Client: I have a bacterial ABM domain-containing protein as the target and a 69-residue minibinder as the starting design. How do they fit together?

Target: MTITKRVTFIAKEGDEAKMKELLTAMVIPSKAEDGCILYDIYQYENNPRKFMAVETWRDEVALDGHKASAHYAVYKSSYEPFCDSKYSDELEILG

Starting design: GNKVSKEEQIESVEIMIRILKSIIKYKIEKLENSKGGDSEELIEEIIEDIEILIELEVQLLILLAQKYQ

A model of the two together, with the target as the first chain:
Amino acid sequence: MTITKRVTFIAKEGDEAKMKELLTAMVIPSKAEDGCILYDIYQYENNPRKFMAVETWRDEVALDGHKASAHYAVYKSSYEPFCDSKYSDELEILG
Amino acid sequence: GNKVSKEEQIESVEIMIRILKSIIKYKIEKLENSKGGDSEELIEEIIEDIEILIELEVQLLILLAQKYQ
């Protein structure tokens, strides 16, 4: 019943540092949420514009709580000016 | 595994406040340069950001009060 998501971000050229700052700021408050199992942010070593969030939530209630949080609201309000594209996938954990 | 200290929570809220203030400034500058029909949407975004900022400032005060009990 866990929910695992991957979110990929491509920052606008020259906005890599701002995107990095914003996504990094999500880590601590997200990990503090009840029902957060995993919340990690990555930047690609060979492409500084490309970032990935991998997150696992206990259930849909936990994920809904995340989307209602203040830190999520900051992220939603803030990322678009620095972002060329964003896409997400739901994943199944294989081990 | 996901335990976060009070100090870490305070720091993260402070960072969120700083980021949001920077975004509000960016949007105000964008509004000043706007000559089209985007002004109303941008004003609404700025108002929403200010509301979030107020929530974060209250959250920070509560965390600080809890730390110094």
């Amino acid at each position: 019943m866990t929910i695992t998501k991957r979110v990929t971000f491509i920052a606008k050229e020259g906005d890599e540092a701002k995107m990095k700052e914003l996504l990094t700021a999500m880590v601590i408050p997200s990990k503090a949420e009840d029902g957060c199992i995993l919340y990690d942010i990555y930047q690609y070593e060979n492409n500084p514009r490309k970032f990935m969030a991998v997150e696992t939530w206990r259930d849909e209630v936990a994920l809904d709580g995340h989307k209602a949080s203040a830190h999520y609201a900051v992220y939603k309000s803030s990322y678009e000016p620095f972002c060329d594209s964003k896409y997400s996938d739901e994943l199944e954990i294989l081990g | 595994g996901n335990k976060v200290s009070k100090e870490e929570q305070i720091e993260s809220v402070e960072i969120m406040i700083r980021i949001l203030k920077s975004i509000i400034k960016y949007k105000i500058e964008k509004l000043e340069n706007s000559k089209g029909g985007d002004s109303e949407e941008l004003i609404e975004e700025i108002i929403e950001d200010i509301e979030i900022l107020i929530e974060l400032e209250v959250q920070l005060l509560i965390l600080l009060a809890q730390k110094y009990q």

Consultant: Every structure and binding effect here is a computed prediction, and none is measured. The binder lies against a helical patch of the target. Along the binder's first helix, Ser12 meets target Ile28; Met16 nestles among Ala25, Met26, His71 and Val74; and Arg18 forms a salt bridge with Glu21. Further along, Ile19 rests against target Glu21 and Leu22, Ile23 against Ser78 and Phe82, and Tyr26 against Pro81.

Binder Lys27 and, from the second helix, Asp49 hydrogen-bond to target Ser77, while binder Ile52 touches Ala73. In the binder's opening loop, Asn2 reaches target Lys31 and the Cys36 backbone, and Val4 meets Ile28 and Ala32.

Client: With that design as the baseline, what does the mutation I19P do?

Consultant: It ranks far lower. Ile19 sits against target Glu21 and Leu22, but with proline the binder has no reliable predicted placement. Proline lacks a backbone hydrogen-bond donor, so it may distort the helix as well as remove hydrophobic bulk.

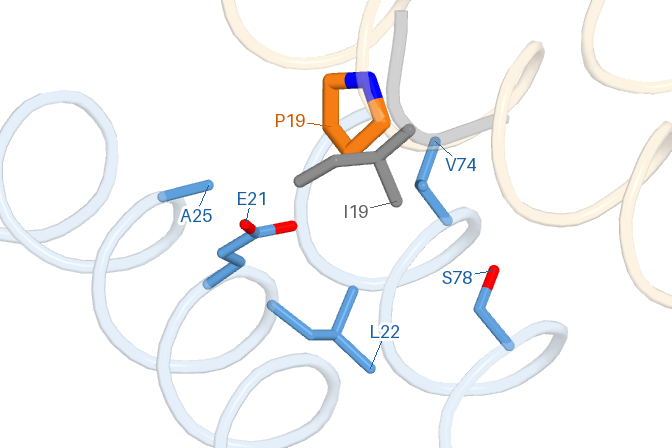
I19P is shown with the old side chain in gray, the new one in orange and target residues, including Glu21 and Leu22, in blue. The close-ups each come from a single predicted structure, whose polar contacts are dashed; only those that persist from model to model count as bonds in the text.

Client: And I19A?

Consultant: That also ranks far worse, with no dependable pose. Alanine suits helices, so distortion is unlikely to explain both results. Position 19 probably needs enough side chain to cover target Leu22, and isoleucine stays.

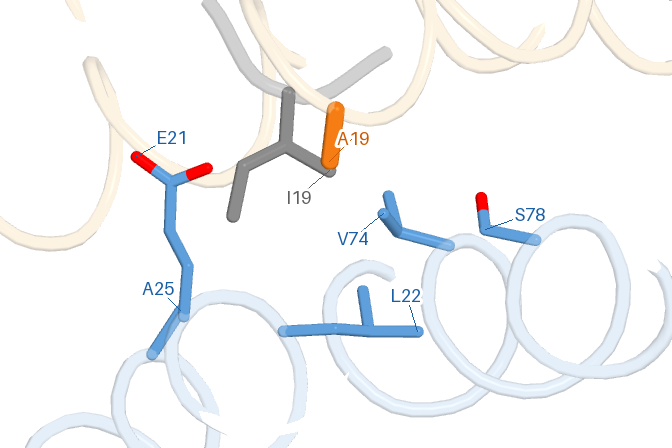
I19A is shown near target Glu21, Leu22 and Val74.

Client: What about S12M with K27H?

Consultant: The pair comes out far behind in the prediction and is dropped. Ser12's contact with target Ile28 and Lys27's hydrogen bonds to Ser77 give way to an uncertain placement. Methionine might crowd the site, or histidine might fall short, but this step cannot separate the two.

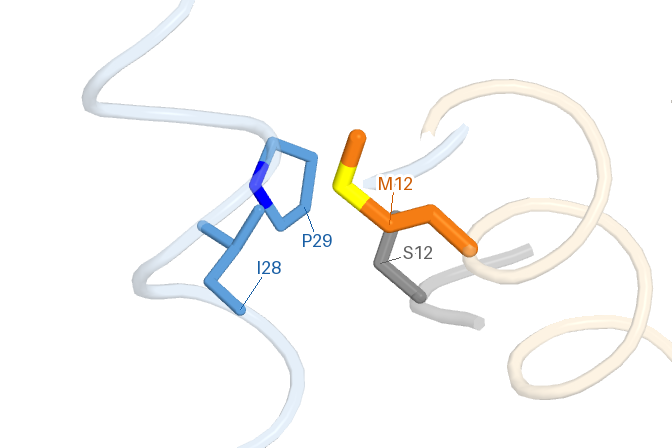
S12M is shown beside target Ile28 and Pro29.

Client: How does R18K fare?

Consultant: It ranks about the same. Lysine keeps the positive charge and the salt bridge to target Glu21, so either side chain seems to serve. The baseline retains arginine.

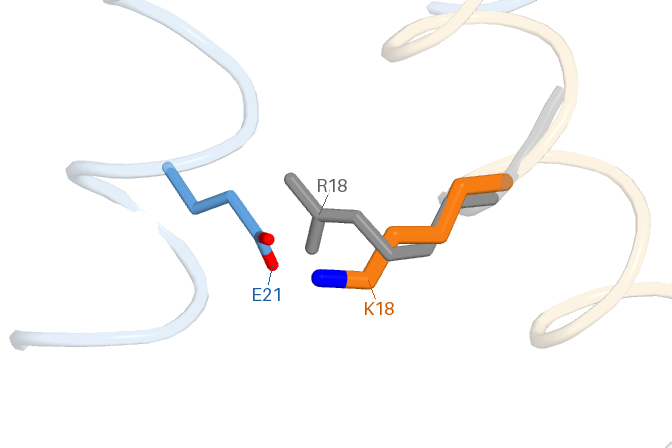
R18K is shown with target Glu21.

Client: What happens with K27L?

Consultant: The design ranks far lower and is set aside. Lys27 hydrogen-bonds to target Ser77, including its backbone, which leucine's side chain cannot do. The pose becomes unreliable, suggesting that this long polar link helps locate the binder.

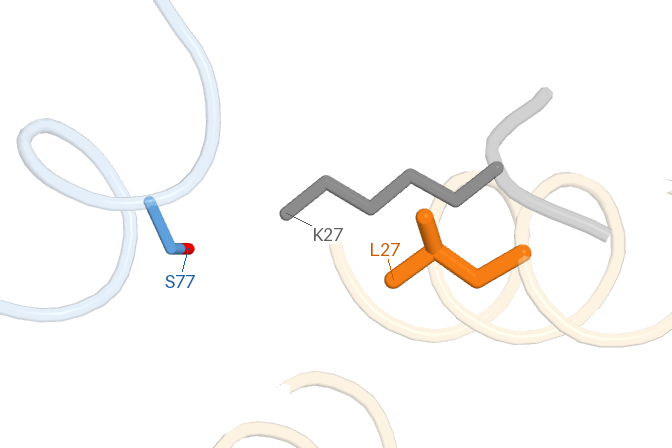
K27L is shown beside target Ser77.

Client: And I17M?

Consultant: It ranks higher and becomes the baseline. Neither residue at this first-helix position makes steady contact with the target. Elsewhere, binder Gln9 gains target Ala32 while binder Val4 leaves Ile28. The effect may be indirect, but the contacts do not clearly explain it.

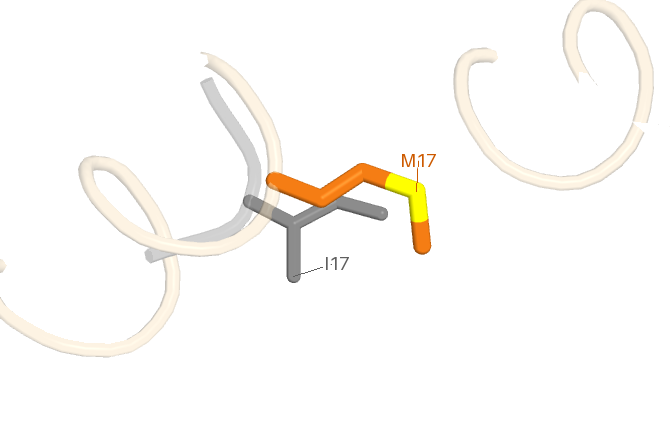
I17M is shown with no target residue close enough to be drawn.

Client: What does M16F do to that baseline?

Consultant: It ranks far worse, so methionine stays. Met16 fits among target Ala25, Met26, His71 and Val74, whereas the phenylalanine variant finds no convincing pose. A rigid ring is probably too broad for that space.

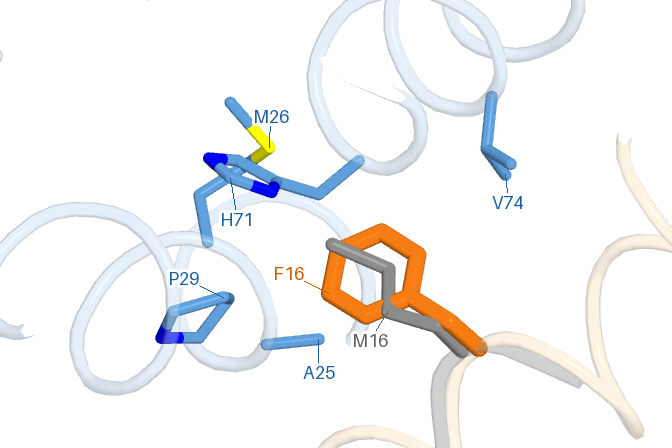
M16F is shown among target Ala25, Met26, His71 and Val74.

Client: How about V4F?

Consultant: It comes out level and is not adopted. In the loop, Val4 now touches target Lys31 and Ala32, and phenylalanine exchanges Ala32 for Ile28. Binder Ser12 gains a hydrogen bond to the target's Ala25 backbone, and binder Ile15 meets Glu21. However, binder Gln9, Ser12 and Met16 lose target Ala32, Pro29 and Ala25, respectively. The gains and losses appear to cancel.

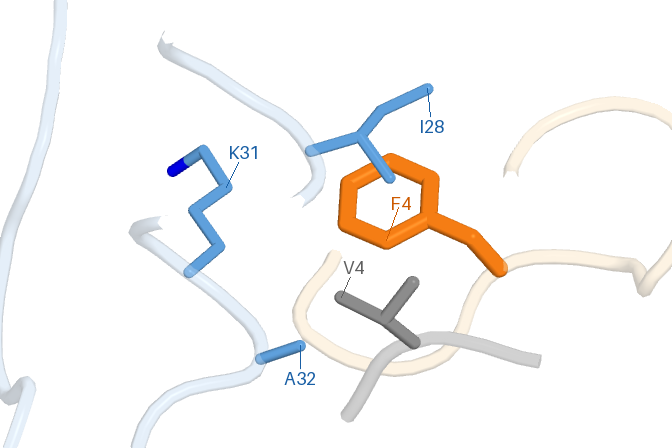
V4F is shown near target Ile28, Lys31 and Ala32.

Client: And V4N together with D49W?

Consultant: They rank far lower and are discarded. With no trustworthy pose, neither Val4's contacts nor Asp49's hydrogen bond to target Ser77 has a clear replacement. Asparagine makes the loop more polar, and tryptophan adds considerable bulk beside Ser77. Either could be responsible.

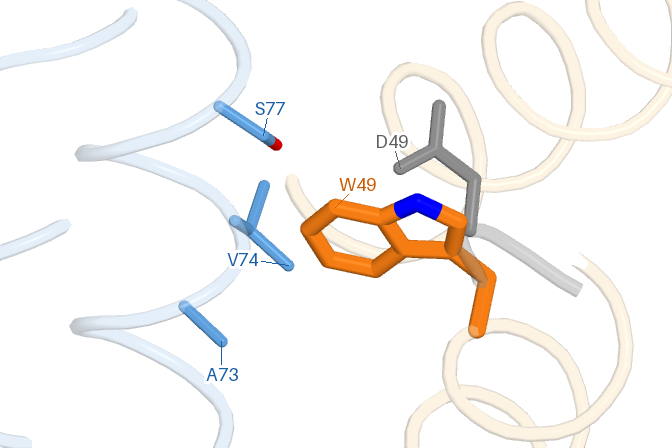
D49W is shown near target Ala73, Val74 and Ser77.

Client: What comes of S12L with Q59R?

Consultant: This variant falls far behind in the prediction, leaving the baseline unchanged. Ser12 lies against target Ile28 and Pro29, and second-helix Gln59 only grazes Ala70; after the mutations, the placement is uncertain. Both larger residues tried at position 12 accompany steep drops, which hints at limited room, though neither is tested alone.

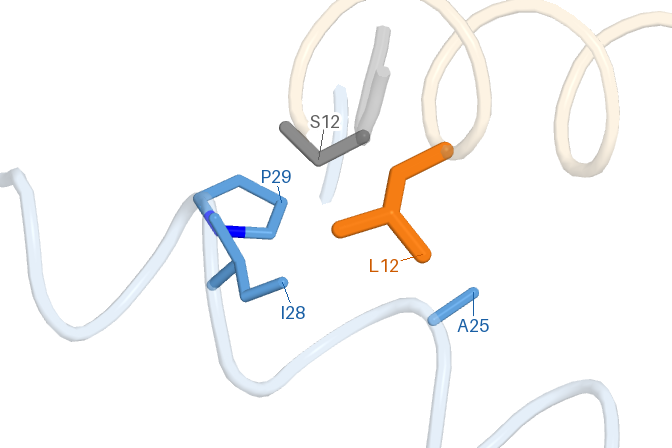
S12L is shown near target Ala25, Ile28 and Pro29.

Client: And I23M?

Consultant: It ranks better and is carried forward. Methionine touches target Ser78 and Phe82, just as isoleucine does. With the partners unchanged, my inference is that the longer, more flexible chain settles better against the aromatic ring.

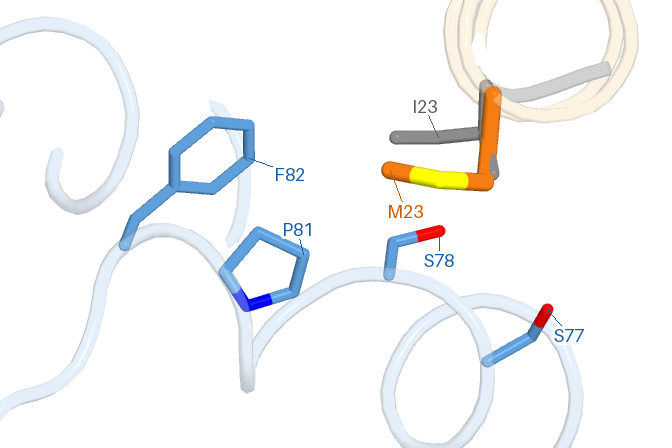
I23M is shown beside target Ser78, Pro81 and Phe82.

Client: What about L20I with E48H?

Consultant: The pair comes out ahead in the prediction, and both join the baseline. Ile20 keeps leucine's contact with target Val74, and binder Ile19 now reaches Val74 too. Position 48, in the second helix, has no steady target contact before or after losing its negative charge. Fuller coverage of the hydrophobic Val74 may help, but neither mutation can be credited separately.

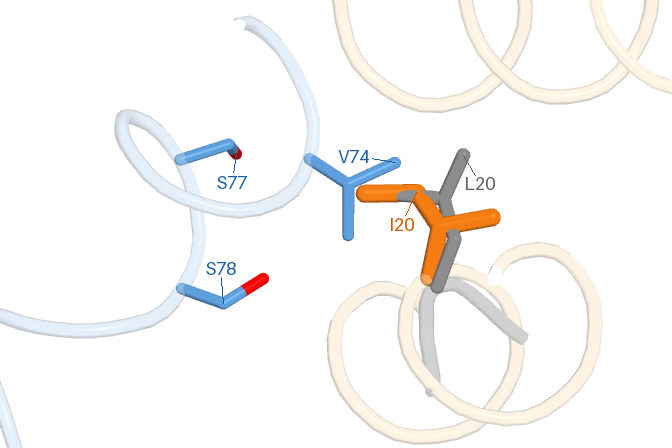
L20I is shown near target Val74, Ser77 and Ser78.

Client: How does D49Y compare?

Consultant: It ranks far worse, so aspartate stays. Tyrosine leans on target Ser77 and hydrogen-bonds to its backbone, replacing aspartate's bond to that residue. Meanwhile, binder Ile20 loses target Val74, Met23 loses Phe82, and Tyr26 loses Pro81. The ring seems to gain a local contact by prying the first helix away.

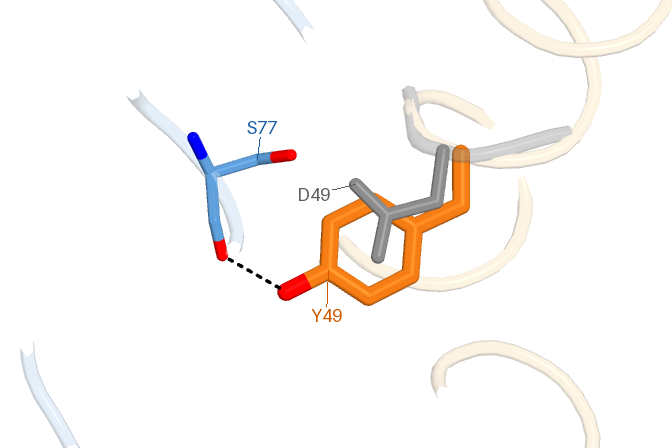
D49Y is shown beside target Ser77.

Client: And E7A with M16L?

Consultant: The ranking is essentially unchanged, and neither is kept. Position 7, in the first helix, has no lasting target contact either way. Leu16 retains target Ala25, His71 and Val74 but loses Met26. In this pairing, the site appears to accept another aliphatic chain, in contrast to the phenylalanine ring.

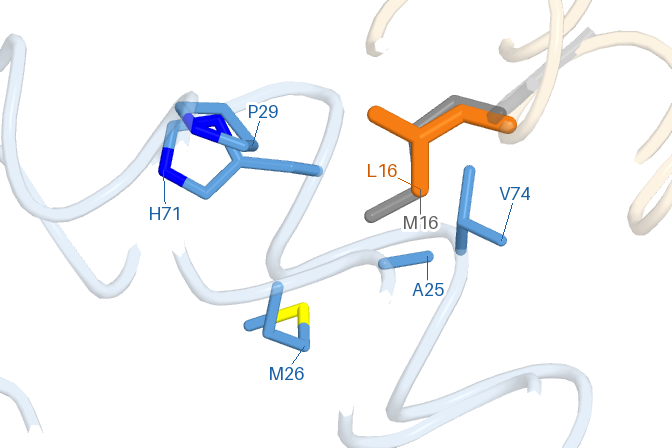
M16L is shown among target Ala25, Met26, His71 and Val74.

Client: What do D49Q and E55N do together?

Consultant: They rank level with the baseline, which stands. Gln49 rests on target Ser77 and extends the hydrogen bonding to its backbone and to Ser78, but binder Lys27 gives up a bond to Ser77. In the second helix, the shorter Asn55 only brushes target Ala70, which Glu55 lies against. Binder Ile19 also regains target Glu21. The new bonds may simply offset the losses.

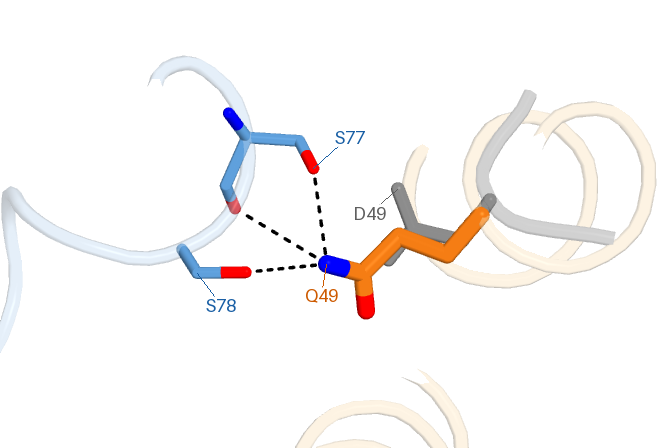
D49Q is shown with target Ser77 and Ser78.

Client: And R18M with I52M?

Consultant: That combination ranks far lower and is dropped. Arg18 by now only skims target Glu21, and Met18 makes no steady contact. Met52 adds target Val74 to isoleucine's contact with Ala73, while binder Glu55 loses Ala70. The lost charge or a shifted second helix could matter, but the contacts do not settle which.

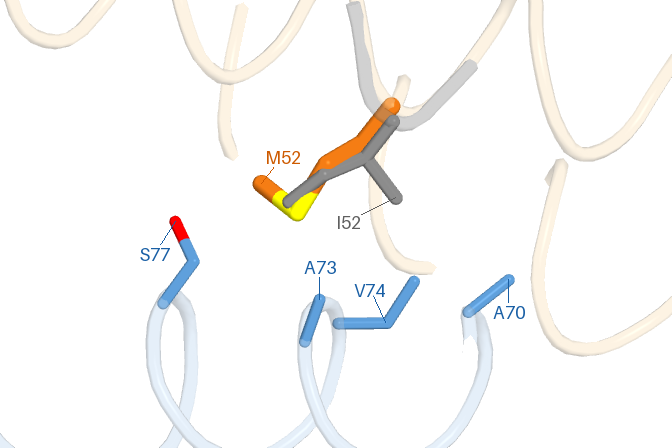
I52M is shown near target Ala70, Ala73 and Val74.

Client: Which design is best overall?

Consultant: The one carrying I17M, L20I, I23M and E48H. It ranks far higher than the start, and its interface is predicted with confidence.

Final design: GNKVSKEEQIESVEIMMRIIKSMIKYKIEKLENSKGGDSEELIEEIIHDIEILIELEVQLLILLAQKYQ

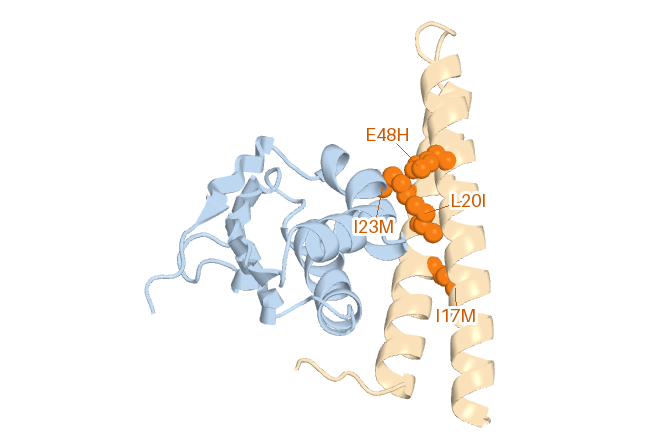
The final complex is shown with the target in pale blue, the binder in pale orange and the side chains that differ from the start as orange spheres.

Client: So what does this target want from a binder?

Consultant: The predictions favor a row of mostly aliphatic side chains along the binder's first helix. That means methionine, or possibly leucine, at 16 among target Ala25, His71 and Val74; isoleucine at 19 over Leu22 and Val74; isoleucine or leucine at 20 against Val74; and methionine at 23 against Ser78 and Phe82. Binder Tyr26 extends the row to target Pro81, while Ile52, Glu55 and Leu56 cover Ala73 and Ala70 from the second helix.

At target Ser77, they favor polar partners: lysine at binder position 27, and aspartate or perhaps glutamine at 49. A small residue at 12 and a positive one at 18 are the cautious choices, although the evidence against alternatives comes from paired mutations. Methionine at 17 is favored for reasons that remain unclear.

The predictions argue against proline or alanine at 19, leucine at 27, and aromatic rings at 16 or 49. An added contact is a poor bargain when it disturbs the hydrophobic row.